# Reviewing a minibinder for chloramphenicol acetyltransferase

The target is a chloramphenicol acetyltransferase from Desulfuromonadia, possibly a single domain of the protein. The site consists mainly of strands and loops near its N-terminus, with a short helical patch further along the chain.

Target sequence: MESSVTCTAPLLEFGRGTYWGPNTRFVKYLYDEKIVIGSFCSIADYVVISTGGEHRTDLVSTWSFDEVLFKRKNQSRSYKFTKNTTIGHDVWIGYGAYINSGVQIGSGAVIGAQAVVFNDVPPYAVVMGNPAKVVRYRFSQRTVERMLKIAWWFWPQNDIEENLDWFYGPIDEFLTRFDPEGE

Starting binder, 64 residues: MKIFVNGKEVEYEKKEFPLFTQYKVKLESGMKITIRLSKIEPNLIIIFIIPGATERITIETEED

Folding the sequences together gives this model.
Amino acid sequence: MESSVTCTAPLLEFGRGTYWGPNTRFVKYLYDEKIVIGSFCSIADYVVISTGGEHRTDLVSTWSFDEVLFKRKNQSRSYKFTKNTTIGHDVWIGYGAYINSGVQIGSGAVIGAQAVVFNDVPPYAVVMGNPAKVVRYRFSQRTVERMLKIAWWFWPQNDIEENLDWFYGPIDEFLTRFDPEGE
Amino acid sequence: MKIFVNGKEVEYEKKEFPLFTQYKVKLESGMKITIRLSKIEPNLIIIFIIPGATERITIETEED
């Protein structure tokens, strides 16, 4: 007789300062994949963020015979394994957006209202639509690189508070102050 | 079932519904976590959290 194994199923983690609306849902399908969200994200209401649940489409059927008919759990013959669904830091997700399983959303990105995100989103990209496409970047590529290096979302709260005026000033002045070597 | 928030086991209210089992956690901070395990869609878990966190939060479960 096989001994039982205690399994901890990771569900969700999110960082400091991240918030969302009361009807936003985190949907998990598979045992090992989780949803990881960074710090200082502004997530609107009625957003769906999903991980796992990708049926295999290369088999005879897409139906979950093992799970539905035979009640077999934690078996993956019906589903393909995916990555964690990850959302970086300082991400704005608009009302009613859908984030598909395994998607990687870079820090500083903006997800438009009602966007359906099936593909990875680069840092500081603004995406819209169904399927979501990049419509612009918040800043030049050089500025994005410097902002990622500064990584202000890791600063202690006191440092953010002491430098608040810089956050509301011109981006070039912020870069000069906090990334002087990168000019 | 055991539910952990930031590595600490929390108590929950369990309710059975025709299509899912629901677990509700209310933390001392006032945060409410609702977890629904589907009875019909394999491995489906839906999580609602009210209000949003102001600090880092990790949520885990452990089957008995």

All structures and effects on binding described here are computed by a predictive model, and none is measured at the bench.

At the start, the binder's fifth strand (around L44 to I50) hydrogen-bonds to the backbone of target F26 and K28. Its sixth (around I57 to E62) pairs with target A9, L11, L12 and F14. Each mutant is built on, and compared with, the best design so far, called the incumbent. Replacements always refer to the binder.

## I57→G and T58→I

I57 lies against target F14 and bonds to its backbone, while T58 rests on target E13. What these replacements do to predicted binding is strengthen it, and the mutant becomes the incumbent.

G57 keeps the backbone bond and I58 still meets E13. Binder P51 reaches target W20, but binder I49 and A53 leave F14, and the salt bridge from binder R56 to E13 disappears. Isoleucine's preference for strands may help, though the contacts do not explain the gain.

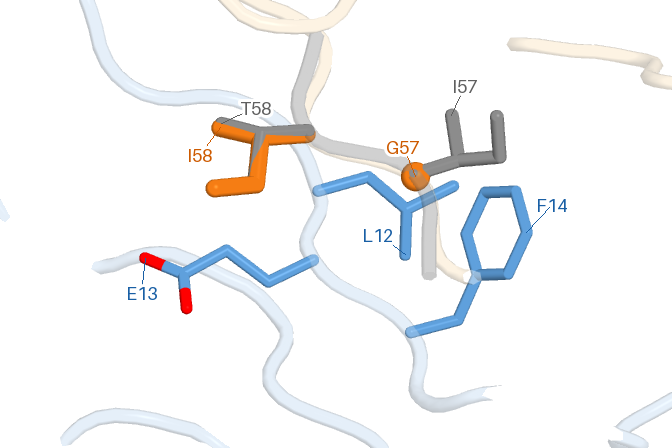
I57→G and T58→I beside target L12, E13 and F14, with old side chains gray, new ones orange and target residues blue. Each close-up shows one of several predicted models, with close polar atoms joined by dashes; some don't hold up in repeat predictions, and the text doesn't count them.

## F48→Y and E63→D

F48 leans on target R25, and E63 only grazes target C7. This variant keeps about the same predicted affinity and is not adopted.

Y48 stays on R25, D63 forms a backbone bond with C7, and binder M31 reaches target F14. Either aromatic ring can lie along an arginine, so the added hydroxyl probably matters little.

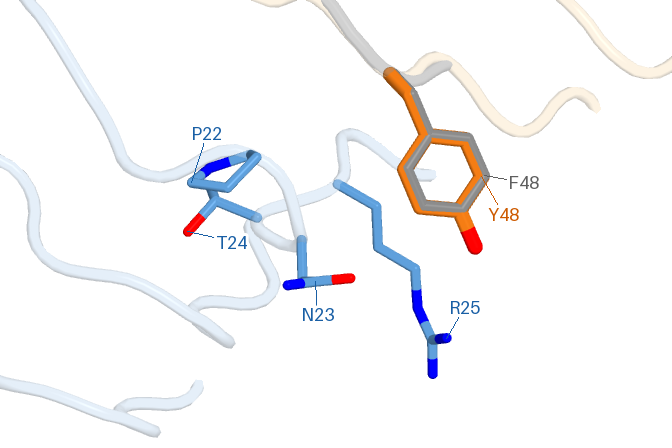
F48→Y with target P22, N23, T24 and R25.

## I49→R and E55→M

I49 touches target L12 and W20, with a backbone hydrogen bond to W20. E55 skims target F14, G15 and R16. The predicted binding verdict: worsened, so the incumbent stands.

R49 still touches W20 but loses both the bond and L12. M55 meets F14, and binder P51 shifts from W20 to target P22. A charge in this hydrophobic patch is the likely cost, although neither replacement is tested alone.

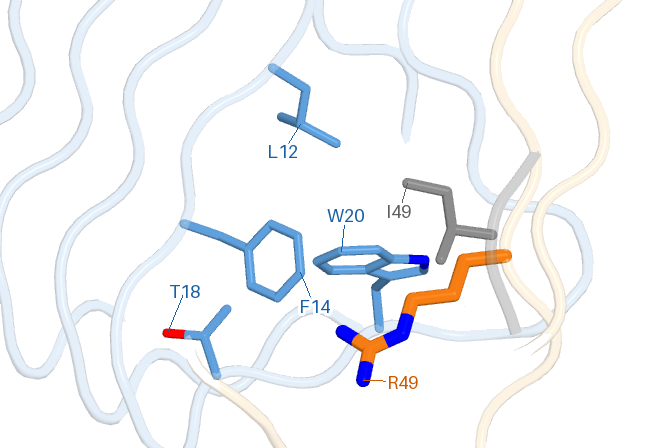
I49→R among target L12, F14, T18 and W20.

## E41→W and R56→S

E41 touches and hydrogen-bonds to target Y29, and R56 rests on target G15. The model leaves binding essentially as it is, and neither replacement is kept.

W41 finds no lasting partner, while S56 retains G15. The link from position 41 to Y29 appears dispensable, as does a long charged side chain at 56.

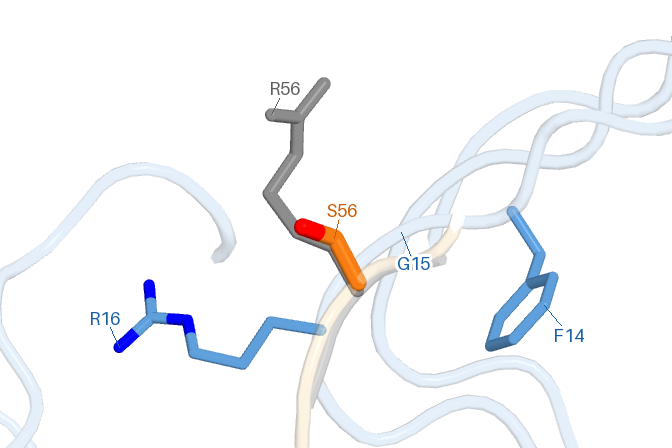
R56→S next to target F14, G15 and R16.

## L44→E and E60→L

L44 sits against target Y29, and E60 brushes target T8 through L11. The mutant loses predicted affinity and is set aside.

E44 touches target V27 and Y29 and hydrogen-bonds to Y29, while binder E41 loses its hold on that tyrosine. L60 settles on target A9 and P10. A carboxylate may cover the ring less well than leucine, or repel nearby E41, but the leucine at 60 could also be responsible.

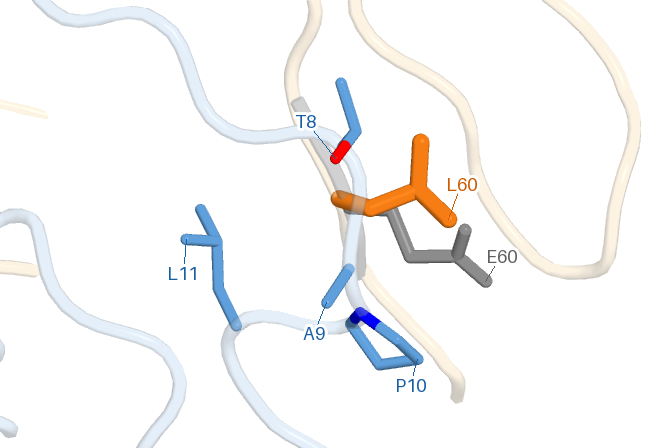
E60→L alongside target T8, A9, P10 and L11.

## E41→Q, F48→W, R56→P and T61→I

E41 engages target Y29, F48 lies on R25 and R56 on G15. T61 bonds to the backbone of target A9 and touches L11. Predicted binding comes out improved, and all four replacements enter the incumbent.

Q41 moves to target E67 and hydrogen-bonds to Y79. Binder K39 and I40 gain backbone bonds to target K71, which binder P42 now touches as it leaves V68. W48 stays on R25, P56 spans G15 and R16, and I61 keeps threonine's contacts.

Removing the charge at 41 plausibly lets the loop approach acidic E67, and isoleucine should suit the greasy L11. No one replacement can be credited.

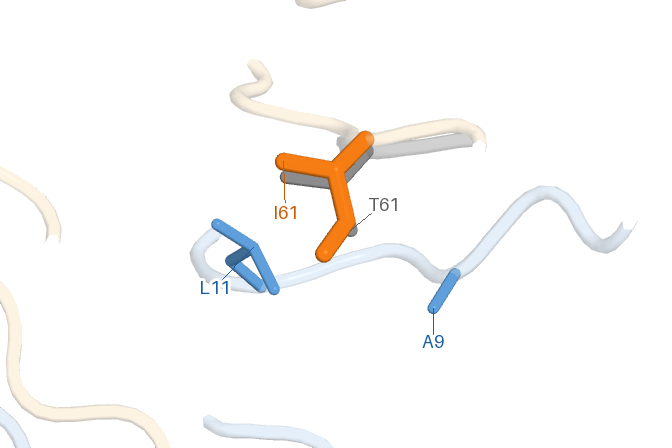
T61→I with target A9 and L11.

## S38→D

S38, in the binder's fourth strand, has no sustained contact with the target. This replacement strengthens predicted binding and is carried forward.

D38 makes no lasting contact either, so direct interactions cannot account for the gain. Aspartate might steady the following loop or offer long-range attraction to the target's basic K71, R72 and K73.

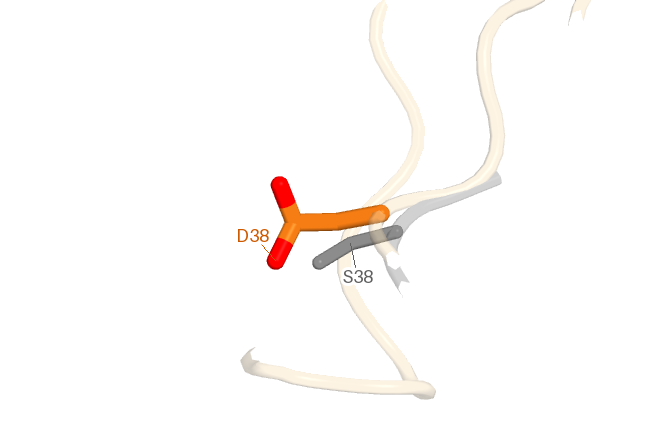
S38→D, with no target residue close enough to be drawn.

## N43→L and G52→P

N43 touches target L30, Y31 and K73, and hydrogen-bonds to Y31 and to the backbones of L30, R72 and N74. G52 lies clear of the target. The variant is predicted to lose affinity, and the incumbent remains.

L43 keeps the L30 backbone bond and spreads onto target Y29, E67 and Y79, but loses the other hydrogen bonds. Binder K39 and I40 release K71, and Q41 leaves E67. P52 just reaches target T18, while binder P51 and A53 pick up F14 and G17. The loss of polar anchoring around position 43 may outweigh these additions.

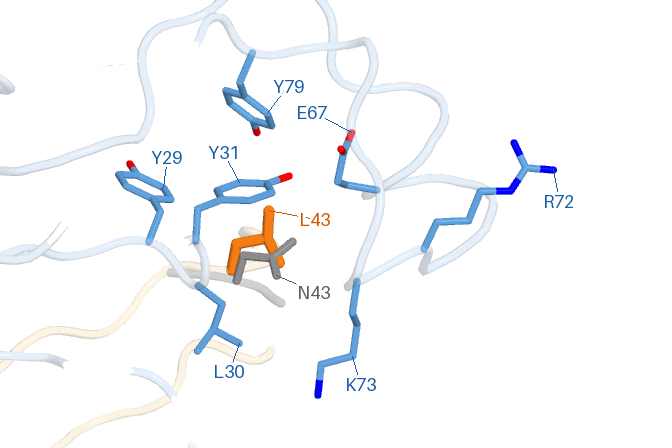
N43→L amid target Y29, L30, Y31, E67, R72, K73 and Y79.

## N43→L, L44→D, G57→T and E62→L

N43 holds the polar network just described, L44 covers target Y29, G57 bonds to the backbone of F14, and E62 touches T6. The computed verdict on binding: greatly worsened. The mutant is dropped.

L43 retains only nonpolar contact with L30 and Y31, now lacking even the L30 backbone bond, and the surrounding loop loses part of its grip on K71 and E67. D44 still meets Y29, T57 adds side-chain contact with F14, and L62 drifts off T6.

Aspartate is a poor strand former and may loosen the pairing beside L43. Both mutants with an acid at 44 fare worse, though each carries other changes.

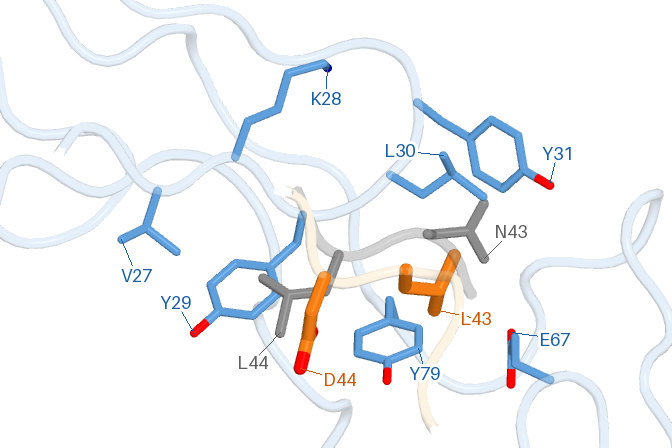
N43→L and L44→D near target V27, K28, Y29, L30, Y31, E67 and Y79.

## N43→L and E63→L

N43 has the same partners as before, and E63 now forms a salt bridge with target K73. These replacements leave predicted binding about level and are not retained.

L43 keeps the L30 backbone bond and touches L30, Y31 and E67. L63 also lies on L30, and binder P42 regains V68. The salt bridge and the backbone bonds to K71 are lost. A small hydrophobic cluster around L30 may compensate, which suggests that the cost of leucine at 43 depends on its neighbors.

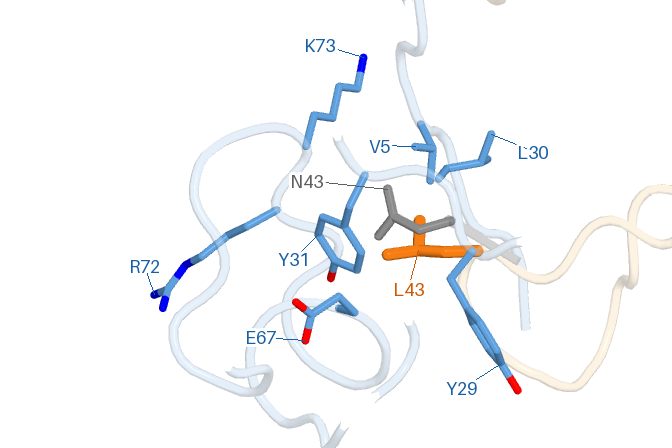
N43→L with target V5, Y29, L30, Y31, E67, R72 and K73.

## L37→Q

L37, in the fourth strand, has no regular partner on the target. The mutant keeps its predicted affinity, and the incumbent is unchanged.

Q37 comes only lightly against target L30 and K73, and binder I61 gains L30. The position seems peripheral enough to accept a polar side chain.

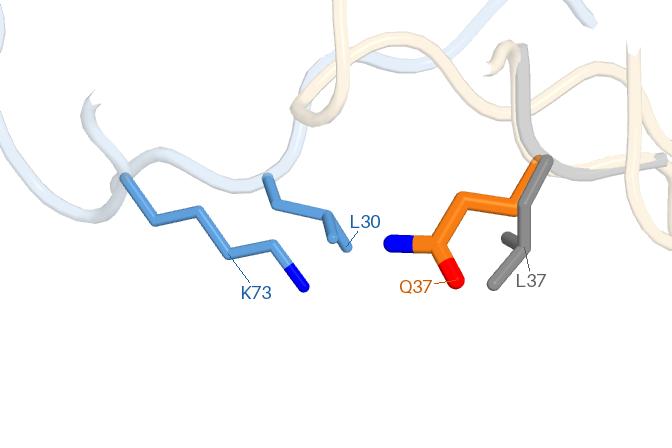
L37→Q near target L30 and K73.

## E62→K

E62 rests on target T6 at the end of the sixth strand. The binding verdict from the model: steady, so glutamate stays.

K62 makes glancing contact with target T6, C7 and T8, and binder M31 meets F14. These neighbors are uncharged, which probably explains why reversing the charge does so little.

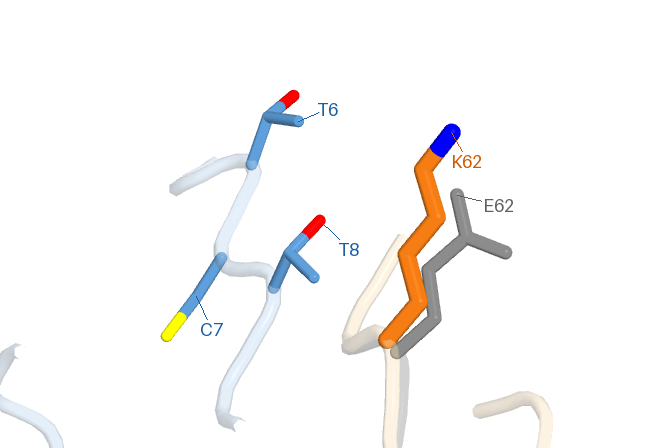
E62→K beside target T6, C7 and T8.

## P51→N and G52→P

P51 and G52 sit in the loop between the fifth and sixth strands, and neither holds a stable target contact in the incumbent. The pair greatly strengthens predicted binding, and this mutant takes over.

N51 only brushes target F14 and T18, and P52 stays clear. The gains appear elsewhere, as binder M31 and I49 close on F14 and binder I59 on L12. Moving the proline along by one position may reshape the turn so that both strands seat better. G52→P also appears in an earlier mutant that fares worse, so the benefit cannot be assigned to that proline alone.

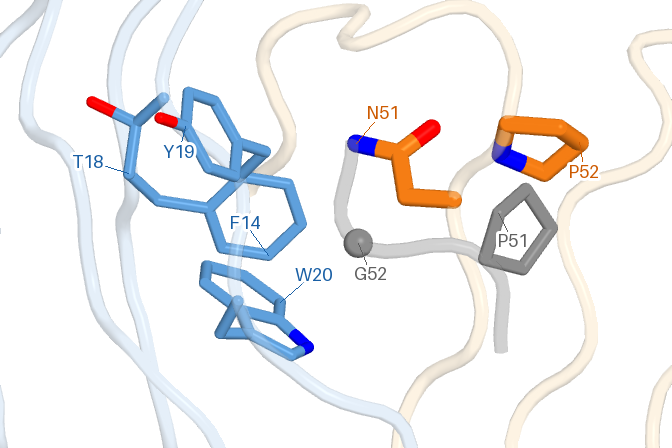
P51→N and G52→P near target F14, T18, Y19 and W20.

## E55→G and I59→V

E55 is at the fringe of target F14, G15 and R16. I59 bonds to the backbones of L11 and L12, and its side chain meets L12 and F14. This variant loses much of its predicted affinity and is discarded.

V59 preserves the backbone bonds but neither side-chain contact, and G55 remains marginal. Binder I49 leaves F14, and T54 no longer rests against target G17. Valine may be too short to fill the hydrophobic cluster, and glycine may slacken the loop.

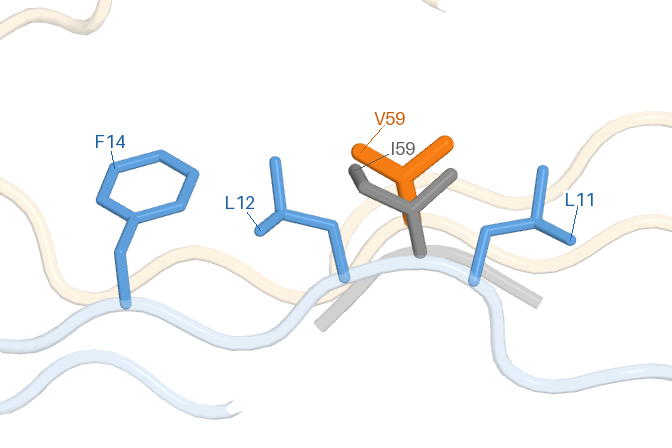
I59→V with target L11, L12 and F14.

## I47→L, P56→R, E60→D and I61→Q

I47 touches target L11 and F26 and bonds to the F26 backbone. P56 covers G15 and R16, E60 meets T8, and I61 touches L11 while bonding to A9. The predicted verdict on binding: sharply worsened, and the incumbent holds.

L47 keeps F26 but loses L11, and R56 only grazes target Y19 and W20. D60 and Q61 disengage, while binder I59 loses side-chain contact with L12 and E62 leaves T6. The sixth strand seems to peel away at its far end, plausibly because L11 loses its isoleucine partners, though the individual effects cannot be separated.

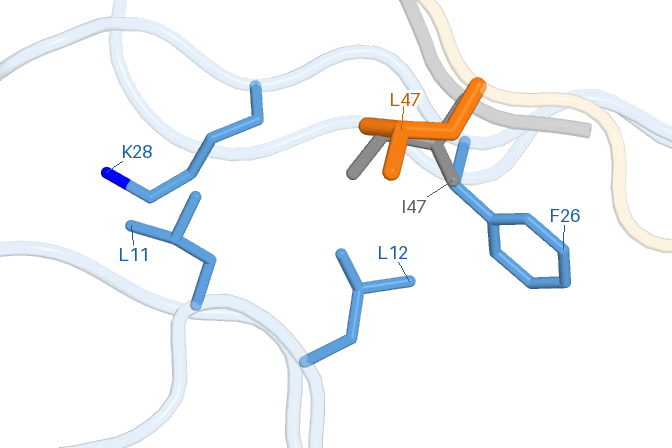
I47→L among target L11, L12, F26 and K28.

## The resulting design

The best design is the incumbent established by P51→N and G52→P. It also carries S38→D, E41→Q, F48→W, R56→P, I57→G, T58→I and T61→I. Its predicted binding is far better than the starting binder's, and its interface is modelled with confidence.

Final sequence: MKIFVNGKEVEYEKKEFPLFTQYKVKLESGMKITIRLDKIQPNLIIIWIINPATEPGIIEIEED

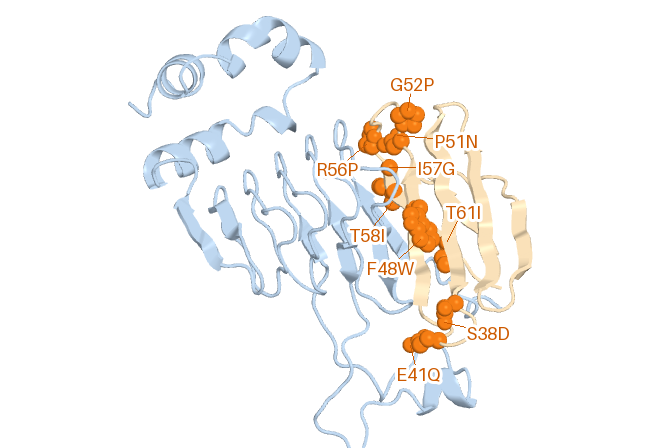
The final complex, with the target pale blue, the binder pale orange and side chains that differ from the start shown as orange spheres.

## What this target wants

The predictions favor two strands paired with the target's backbone, through binder I45 and I47 on one side and G57, I59 and I61 on the other. They favor isoleucine at 47, 49, 59 and 61 to cover target L11, L12, F14, W20 and F26, with M31 joining at F14. Leucine at 44 suits target Y29, and an aromatic residue at 48 suits R25.

In the loops, the model prefers N51 and P52 together, with P56 over target G15 and R16. It also favors Q41, P42 and N43 facing target E67, K71 to K73 and Y79. Aspartate at 38 is the only gain isolated to one replacement, while positions 37 and 62 tolerate the changes tried.

The predictions argue against a charge at 49, an acid at 44, valine at 59, leucine at 47, glutamine at 61, and leucine at 43 without a compensating neighbor. Each warning comes from mutants with several replacements, so it identifies a suspect without proving it responsible.